Target, phosphoglycerate mutase from Streptococcus: MKFYIIRHAKVNMRWPKKCTSDEFNQACKKYDGADIVAFQGSLELPVSNIYTSELIRTKQTAQQLFPLQSYQIDKRLNEVPLKAAFSSKIKLPLIFWNILGRLQWLFNSSKQEGIKASKERAEKFCDDLIYKGEDAILITHGFFMITLLKELKKRGFIEKDNGFNFDNLQVIEVKKRLLVY
Starting binder, a 93-residue minibinder: MDEESIQDFLMRELFRIFYYVVDIEDDDDSSSSSSRRRRRFVFRLFRRLLRAAASYFSDDTDYEISDDDDDDTFSLRIYTSDGRSVEFSFRLR

In silico complex, binder last:
Amino acid sequence: MKFYIIRHAKVNMRWPKKCTSDEFNQACKKYDGADIVAFQGSLELPVSNIYTSELIRTKQTAQQLFPLQSYQIDKRLNEVPLKAAFSSKIKLPLIFWNILGRLQWLFNSSKQEGIKASKERAEKFCDDLIYKGEDAILITHGFFMITLLKELKKRGFIEKDNGFNFDNLQVIEVKKRLLVY
Amino acid sequence: MDEESIQDFLMRELFRIFYYVVDIEDDDDSSSSSSRRRRRFVFRLFRRLLRAAASYFSDDTDYEISDDDDDDTFSLRIYTSDGRSVEFSFRLR
Repeated sequence: MKFYIIRHAKVNMRWPKKCTSDEFNQACKKYDGADIVAFQGSLELPVSNIYTSELIRTKQTAQQLFPLQSYQIDKRLNEVPLKAAFSSKIKLPLIFWNILGRLQWLFNSSKQEGIKASKERAEKFCDDLIYKGEDAILITHGFFMITLLKELKKRGFIEKDNGFNFDNLQVIEVKKRLLVY
Repeated sequence: MDEESIQDFLMRELFRIFYYVVDIEDDDDSSSSSSRRRRRFVFRLFRRLLRAAASYFSDDTDYEISDDDDDDTFSLRIYTSDGRSVEFSFRLR
């Protein structure tokens, strides 16, 4: 059984280099509503079962990569929500907002989704997917892929390649090792 | 590396660090001393990452990070070269 995990295409938006908390939150909202960057080409994978998140960037990626195939929307594949970790009128580097917000996630200190909730939805999605017993394409998000890949690894799925690559449109292939007898 | 490549590189490294750190937090050993050591390691790692990022983005504003160790709270104070500061903290659960 194989799964192909794809991070959505690049979104057509420029992030600020430095921003206040309000500017960061506005940028996150704009990002969630923005279209993907137009690209050419499609993929042919030996799989007809495609899942996306609810977010437009994963649906648009599925439509462009697999234009002749239908896809299923599953909110359990959504990105982990991110907002500014605290209020600041001082502009901070964009990476600070990412680090501090994801630290709150890691230690379950956010009023939004924390690591426990992310693990629970990834676990349930993986269990349902594996029970169905079909190969699948999963179009999801960079930060959520961390949790998703770990839950798949716990279930015996091994990455085909030894590179850990979260680039947009990068295809990560995982397969369960089968004992043949 | 151009500026877009630098931002993409930093985000890739951030994802790699979180991927490693999540494995550390999945340890079944609930010993309070062992768990506290791993949390302190994680905090030190991310404080170092924030300081490295601060030096990287110092072309028009310098950022200096001061921390305050507490077993139950992650705390930082960020100073800017124009004399302003912000404090960030959250409780560990």

Phosphoglycerate mutase is an enzyme of glycolysis. Every structure and every binding effect below was computed by a prediction model; nothing was measured in a laboratory.

The site is a greasy surface ringed by charge. Its core is target F96, I99, L103, W105, L106 and F107, with F143 and I146 to one side and a loop carrying F86, I90, L92 and P93 to the other. Target lysines K17, K18, K119, K150 and K154 add positive charge. The binder covers this with two helices and a three-stranded sheet. Helix 1 lays L10, M11, L14 and F18 along the greasy core, while acids such as D23 and D26 meet lysines. Helix 2 adds F43, F46 and L50, and the last strand adds V86, F88 and F90.

## Candidate 1: Q7V + R12E + F57W + F88Y

On helix 1, Q7 lightly met target K17 and R12 lightly met target D167. In a loop, F57 sat against target P93 and its backbone hydrogen-bonded to K18. On strand 3, F88 lay across target A85, F86, L100 and Q104.

This candidate is predicted to bind far worse, and the reference stayed as it was. The model could not place the binder dependably, so there are no new contacts to compare. R12E does set a negative charge near target D167, which may have contributed.

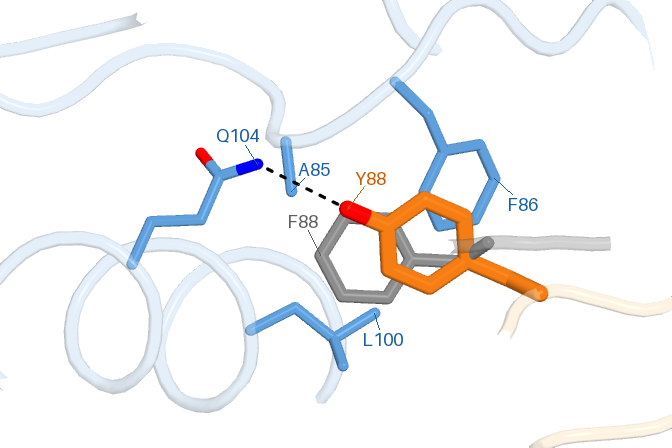
F88Y near target A85, F86, L100 and Q104, with the old side chain in gray, the new one in orange and the target's residues in blue. In every panel, a dashed line is a polar contact in that particular model; some don't hold up in repeat predictions, and the text doesn't count them.

## Candidate 2: T80V

T80, on strand 2, made only slight contact with target I90. The edit swaps a small polar side chain for a greasy one of similar size.

By the model, this candidate is less likely to bind, and the reference was kept. V80 still touched I90 only lightly, along with S88. Farther away, F74 lost target L103 and F90 lost Q104, while R16 gained F164. The contacts at position 80 do not explain the drop; those distant losses might.

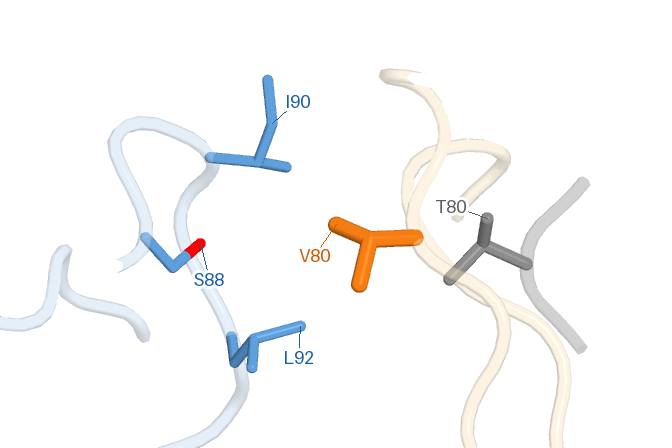
T80V near target S88, I90 and L92, with the old binder laid onto the new pose.

## Candidate 3: F18N

F18 sits mid-helix 1, where it touched target R102, W105, L106 and F143. Asparagine is smaller and polar.

The edit is predicted to be neutral, so it was not carried forward. N18 kept W105 and F143, added I146, and gave up R102 and L106. Nearby, Y19 lost its backbone hydrogen bond to target K150, but Q7, L14 and V42 each picked up a greasy or side-chain contact. Those gains may have offset the lost aromatic surface.

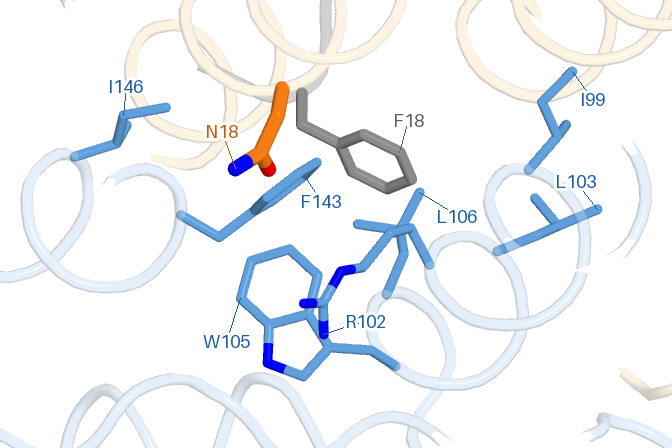
F18N near target I99, R102, L103, W105, L106, F143 and I146.

## Candidate 4: D23E + F43Y + F46R + R84V

D23, on helix 1, formed a salt bridge with target K150. On helix 2, F43 lay against target F107 and F46 against L103. R84, on strand 3, rested on I90.

Predicted binding is much weaker, and the reference did not change. E23 paired with target K153 instead of K150, and the new side chains at 43, 46 and 84 held no steady contact. F46R puts a charge where a greasy ring had met L103, a likely but unproven part of the loss, since four edits came together.

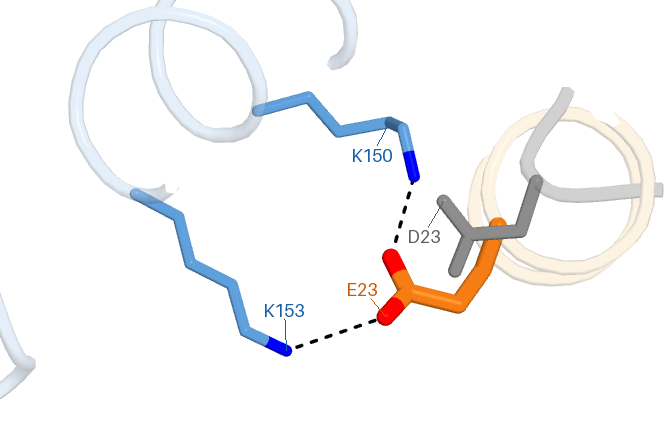
D23E near target K150 and K153.

## Candidate 5: F15W + D60S + R84I + R91Y

F15, on helix 1, touched target G142, F143, I146 and F166. D60, in a loop, paired with K18, R84 rested on I90, and the backbone of R91 hydrogen-bonded to S109.

Together these edits are expected to hurt binding, and none was kept. W15 held all the old contacts and added target R7, and I84 stayed on I90. S60 and Y91, however, lost their partners. Serine has no charge to offer K18, which may have cost something, though no single edit can be blamed.

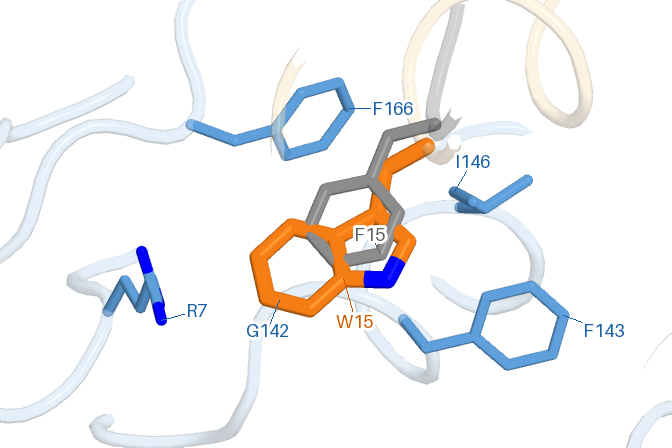
F15W near target R7, G142, F143, I146 and F166.

## Candidate 6: R16G + Y19D + Y63R + F88V

On helix 1, R16 brushed target F164, while Y19 touched I146, K150 and F164 and gave K150 a backbone hydrogen bond. Y63, on strand 1, met K18, L92 and P93, and its side chain hydrogen-bonded to the backbone of K91. F88 covered A85, F86, L100 and Q104.

The model expects this candidate to bind worse, so the reference held. D19 did gain a salt bridge with target K150 and kept the backbone bond. But R63 found no steady partner, and V88 reached only F86. The lost aromatic surface probably outweighed the new charge pair.

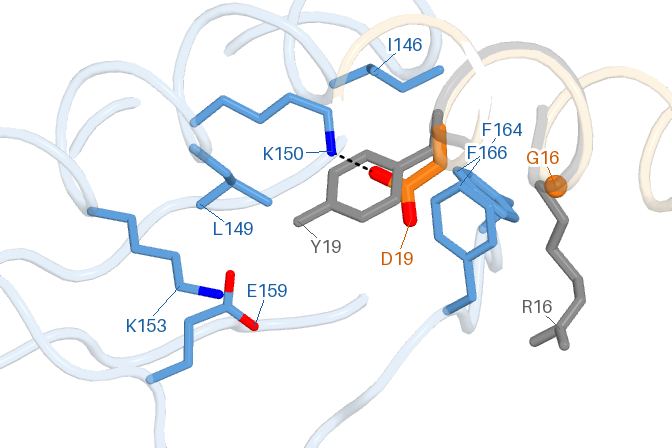
Y19D and R16G near target I146, L149, K150, K153, E159, F164 and F166.

## Candidate 7: V42F + F43W + D60E + V86M

V42 and F43, on helix 2, both lay against target F107. D60 paired with K18, and V86, on strand 3, touched F86 and I90.

This set is predicted to be strongly deleterious, and it was dropped. W43 stayed on F107, but F42 lost it, E60 no longer paired with K18 despite keeping its charge, and M86 kept only F86. The larger side chains may have fitted poorly here; the edits were not separated.

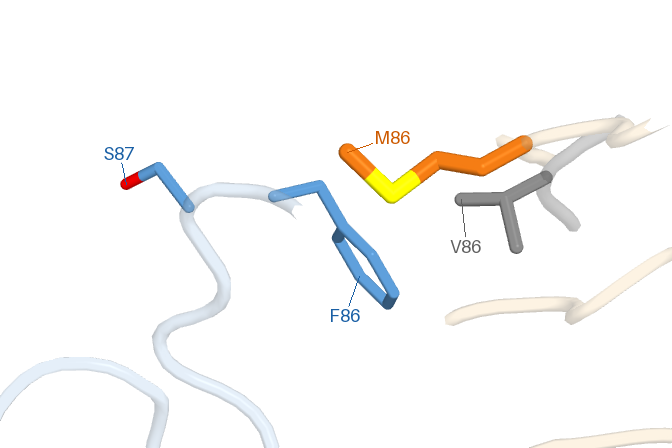
V86M near target F86 and S87, with the old binder laid onto the new pose.

## Candidate 8: F15N + F18M + Y19N + A52L

Three neighbors on helix 1 changed: F15, against target G142, F143, I146 and F166; F18, against R102, W105, L106 and F143; and Y19, against I146, K150 and F164, with its backbone bond to K150. A52, on helix 2, had no steady target contact.

This candidate is predicted to bind better, and all four edits became part of the reference. N15 kept I146 and hydrogen-bonded to target N165. M18 held every contact F18 had. N19 kept its backbone bond and added a side-chain hydrogen bond to K150. L52 still touched nothing on the target. Polar groups may suit this mixed edge of the site, but the credit belongs to the set.

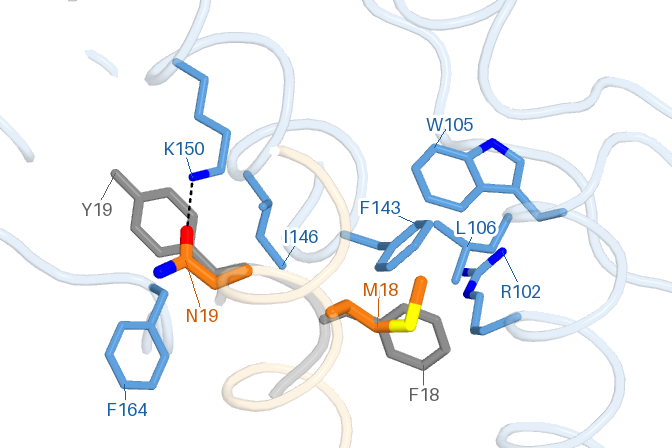
F18M and Y19N near target R102, W105, L106, F143, I146, K150 and F164.

## Candidate 9: T80V

The strand 2 edit came up again, now on the updated reference, where T80 rested on target I90.

This time it is predicted to make no real difference, and T80 stayed. V80 sat on I90 just as threonine had. Q7 gained I95, while E25 lost L106 and D60 lost K18. With the local contact unchanged, a flat result is unsurprising.

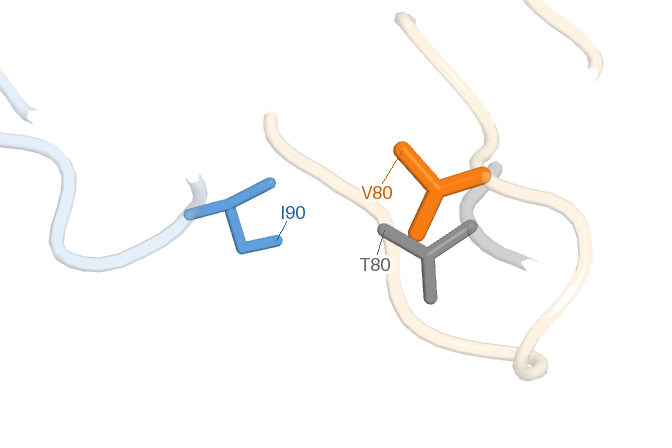
T80V near target I90.

## Candidate 10: N15Y

N15 touched target I146 and hydrogen-bonded to N165. Tyrosine brings back an aromatic ring at this position.

Predicted binding is about level, and N15 was retained. Y15 met G142, F143, I146 and F166 but lost the bond to N165, and elsewhere V22 lost I115 and D26 lost K119. Greasy contact and polar contact seem to trade evenly here.

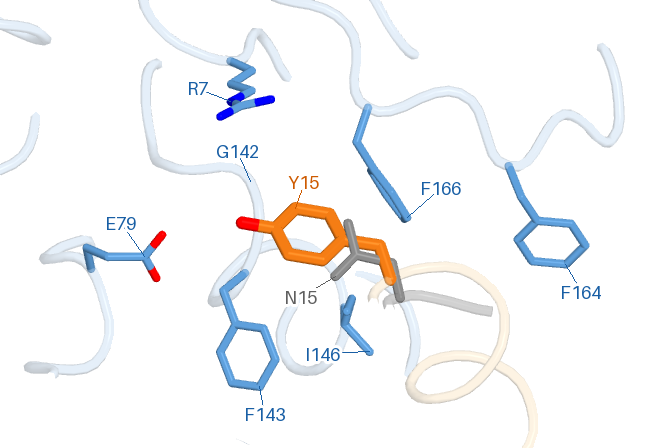
N15Y near target R7, E79, G142, F143, I146, F164 and F166.

## Candidate 11: R12K

R12, on helix 1, formed a salt bridge with target D167, touched N165 and gave it a backbone hydrogen bond. Lysine keeps the positive charge.

The model sees this edit as neutral, and R12 stayed. K12 kept both links to N165 but not the salt bridge, and D26 lost its pairings with K119 and K154. The contacts alone would suggest a loss, so they do not explain the tie.

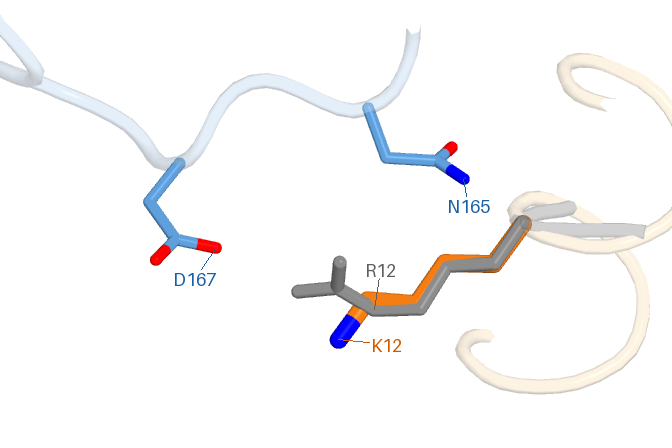
R12K near target N165 and D167.

## Candidate 12: F90T

F90, on strand 3, covered target L103, Q104, F107 and S109. Threonine is much smaller and partly polar.

Little change is expected in binding, and the reference stood. T90 made only slight contact with S109, and D26 came close to target E151, a pairing of like charges. That so much lost contact cost so little suggests the ring at 90 was contributing less than it appeared to.

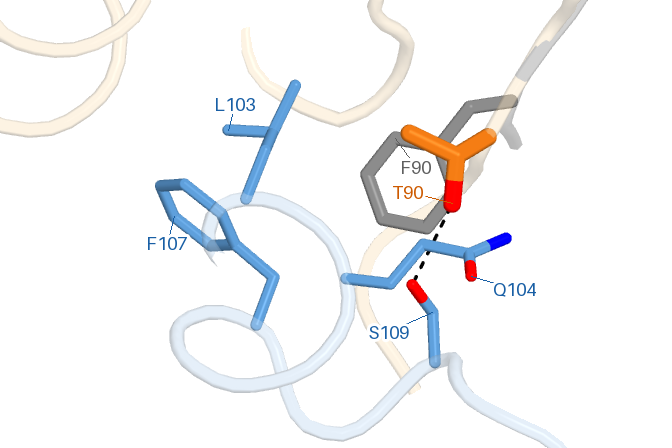
F90T near target L103, Q104, F107 and S109.

## Candidate 13: F90L

The same F90, with the same four target neighbors, was changed to leucine, which is greasy but smaller than phenylalanine and not aromatic.

This edit is predicted to be beneficial, and L90 joined the reference. L90 kept only L103. Elsewhere L76 gained F96 and V86 gained S88, while V22 lost I115 and D60 lost K18. A mid-sized greasy side chain may suit this spot better than a large ring or a small polar group.

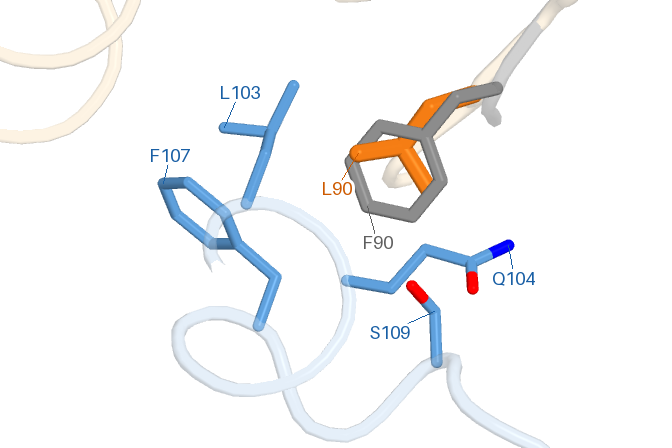
F90L near target L103, Q104, F107 and S109.

## Candidate 14: Q7L + N15Q + F46L + L92R

Q7 touched target L94 and I95, and its side chain hydrogen-bonded to the backbone of I95. N15 now only grazed F143 and I146. F46 lay against I99 and L103, and L92, near the end of the chain, against F107.

The model rates this candidate far less likely to bind, and the reference was unchanged. Q15 gained I146, F166 and a side-chain bond to the backbone of G142, and R92 stayed near F107. L7, however, kept only I95, and L46 kept only L103. Leucine cannot replace the hydrogen bond Q7 made, which may be part of the loss.

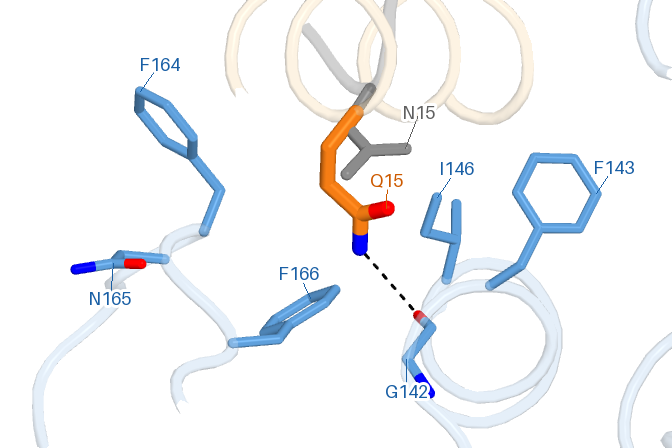
N15Q near target G142, F143, I146, F164, N165 and F166.

## Candidate 15: N19Y

N19 bonded to target K150 through both its backbone and its side chain. This edit restores the starting design's tyrosine.

It is predicted to be neutral, and N19 was kept. Y19 lost both bonds to K150 but touched I146 and F164 and hydrogen-bonded to E159. One set of contacts appears to have replaced the other.

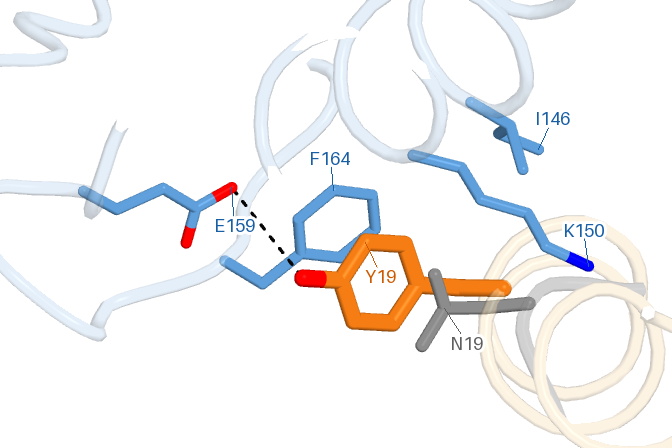
N19Y near target I146, K150, E159 and F164.

## The final design

The best design is the reference after F90L, which carries F15N, F18M, Y19N, A52L and F90L. It is predicted to bind far better than the starting design.

Final binder: MDEESIQDFLMRELNRIMNYVVDIEDDDDSSSSSSRRRRRFVFRLFRRLLRLAASYFSDDTDYEISDDDDDDTFSLRIYTSDGRSVEFSLRLR

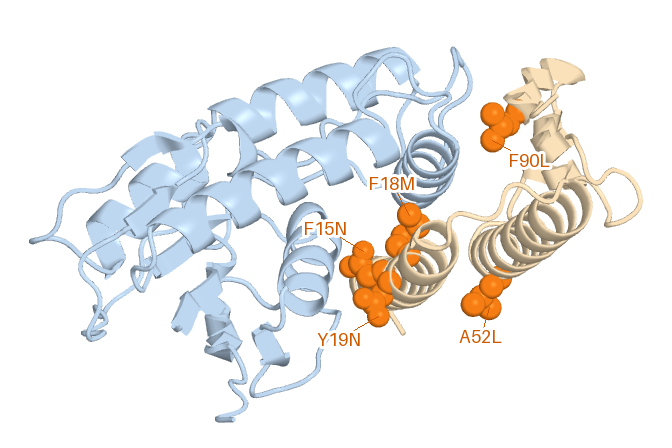
The whole final complex, with the target in pale blue, the binder in pale orange and the side chains that differ from the start as orange spheres.

## What this target wants from a binder

The predictions favor a greasy center. Binder L10, M11, L14, F43, F46, L49 and L50 cover target I95, F96, I99, L103 and F107, and the candidates that altered 43 or 46 all fared worse, though always alongside other edits. Position 90 favors leucine over phenylalanine or threonine. F88 is worth keeping on the target's F86 loop, since tyrosine and valine appeared there only in losing sets.

Around the rim, charge should complement the target: acids at 23 and 26 facing K150, K119 and K154, and a positive residue at 12, where lysine did as well as arginine. Q7 is best left alone, again with the doubt that its replacements came in groups.

Positions 15, 18 and 19 are more forgiving. Asparagine and tyrosine scored alike at 15 and at 19, so the gain from the helix 1 set cannot be pinned on either asparagine. T80V never helped.

The things to avoid are charge in the greasy center, negative charge near D167, and several simultaneous swaps at contact positions, which mostly lost and hid the cause.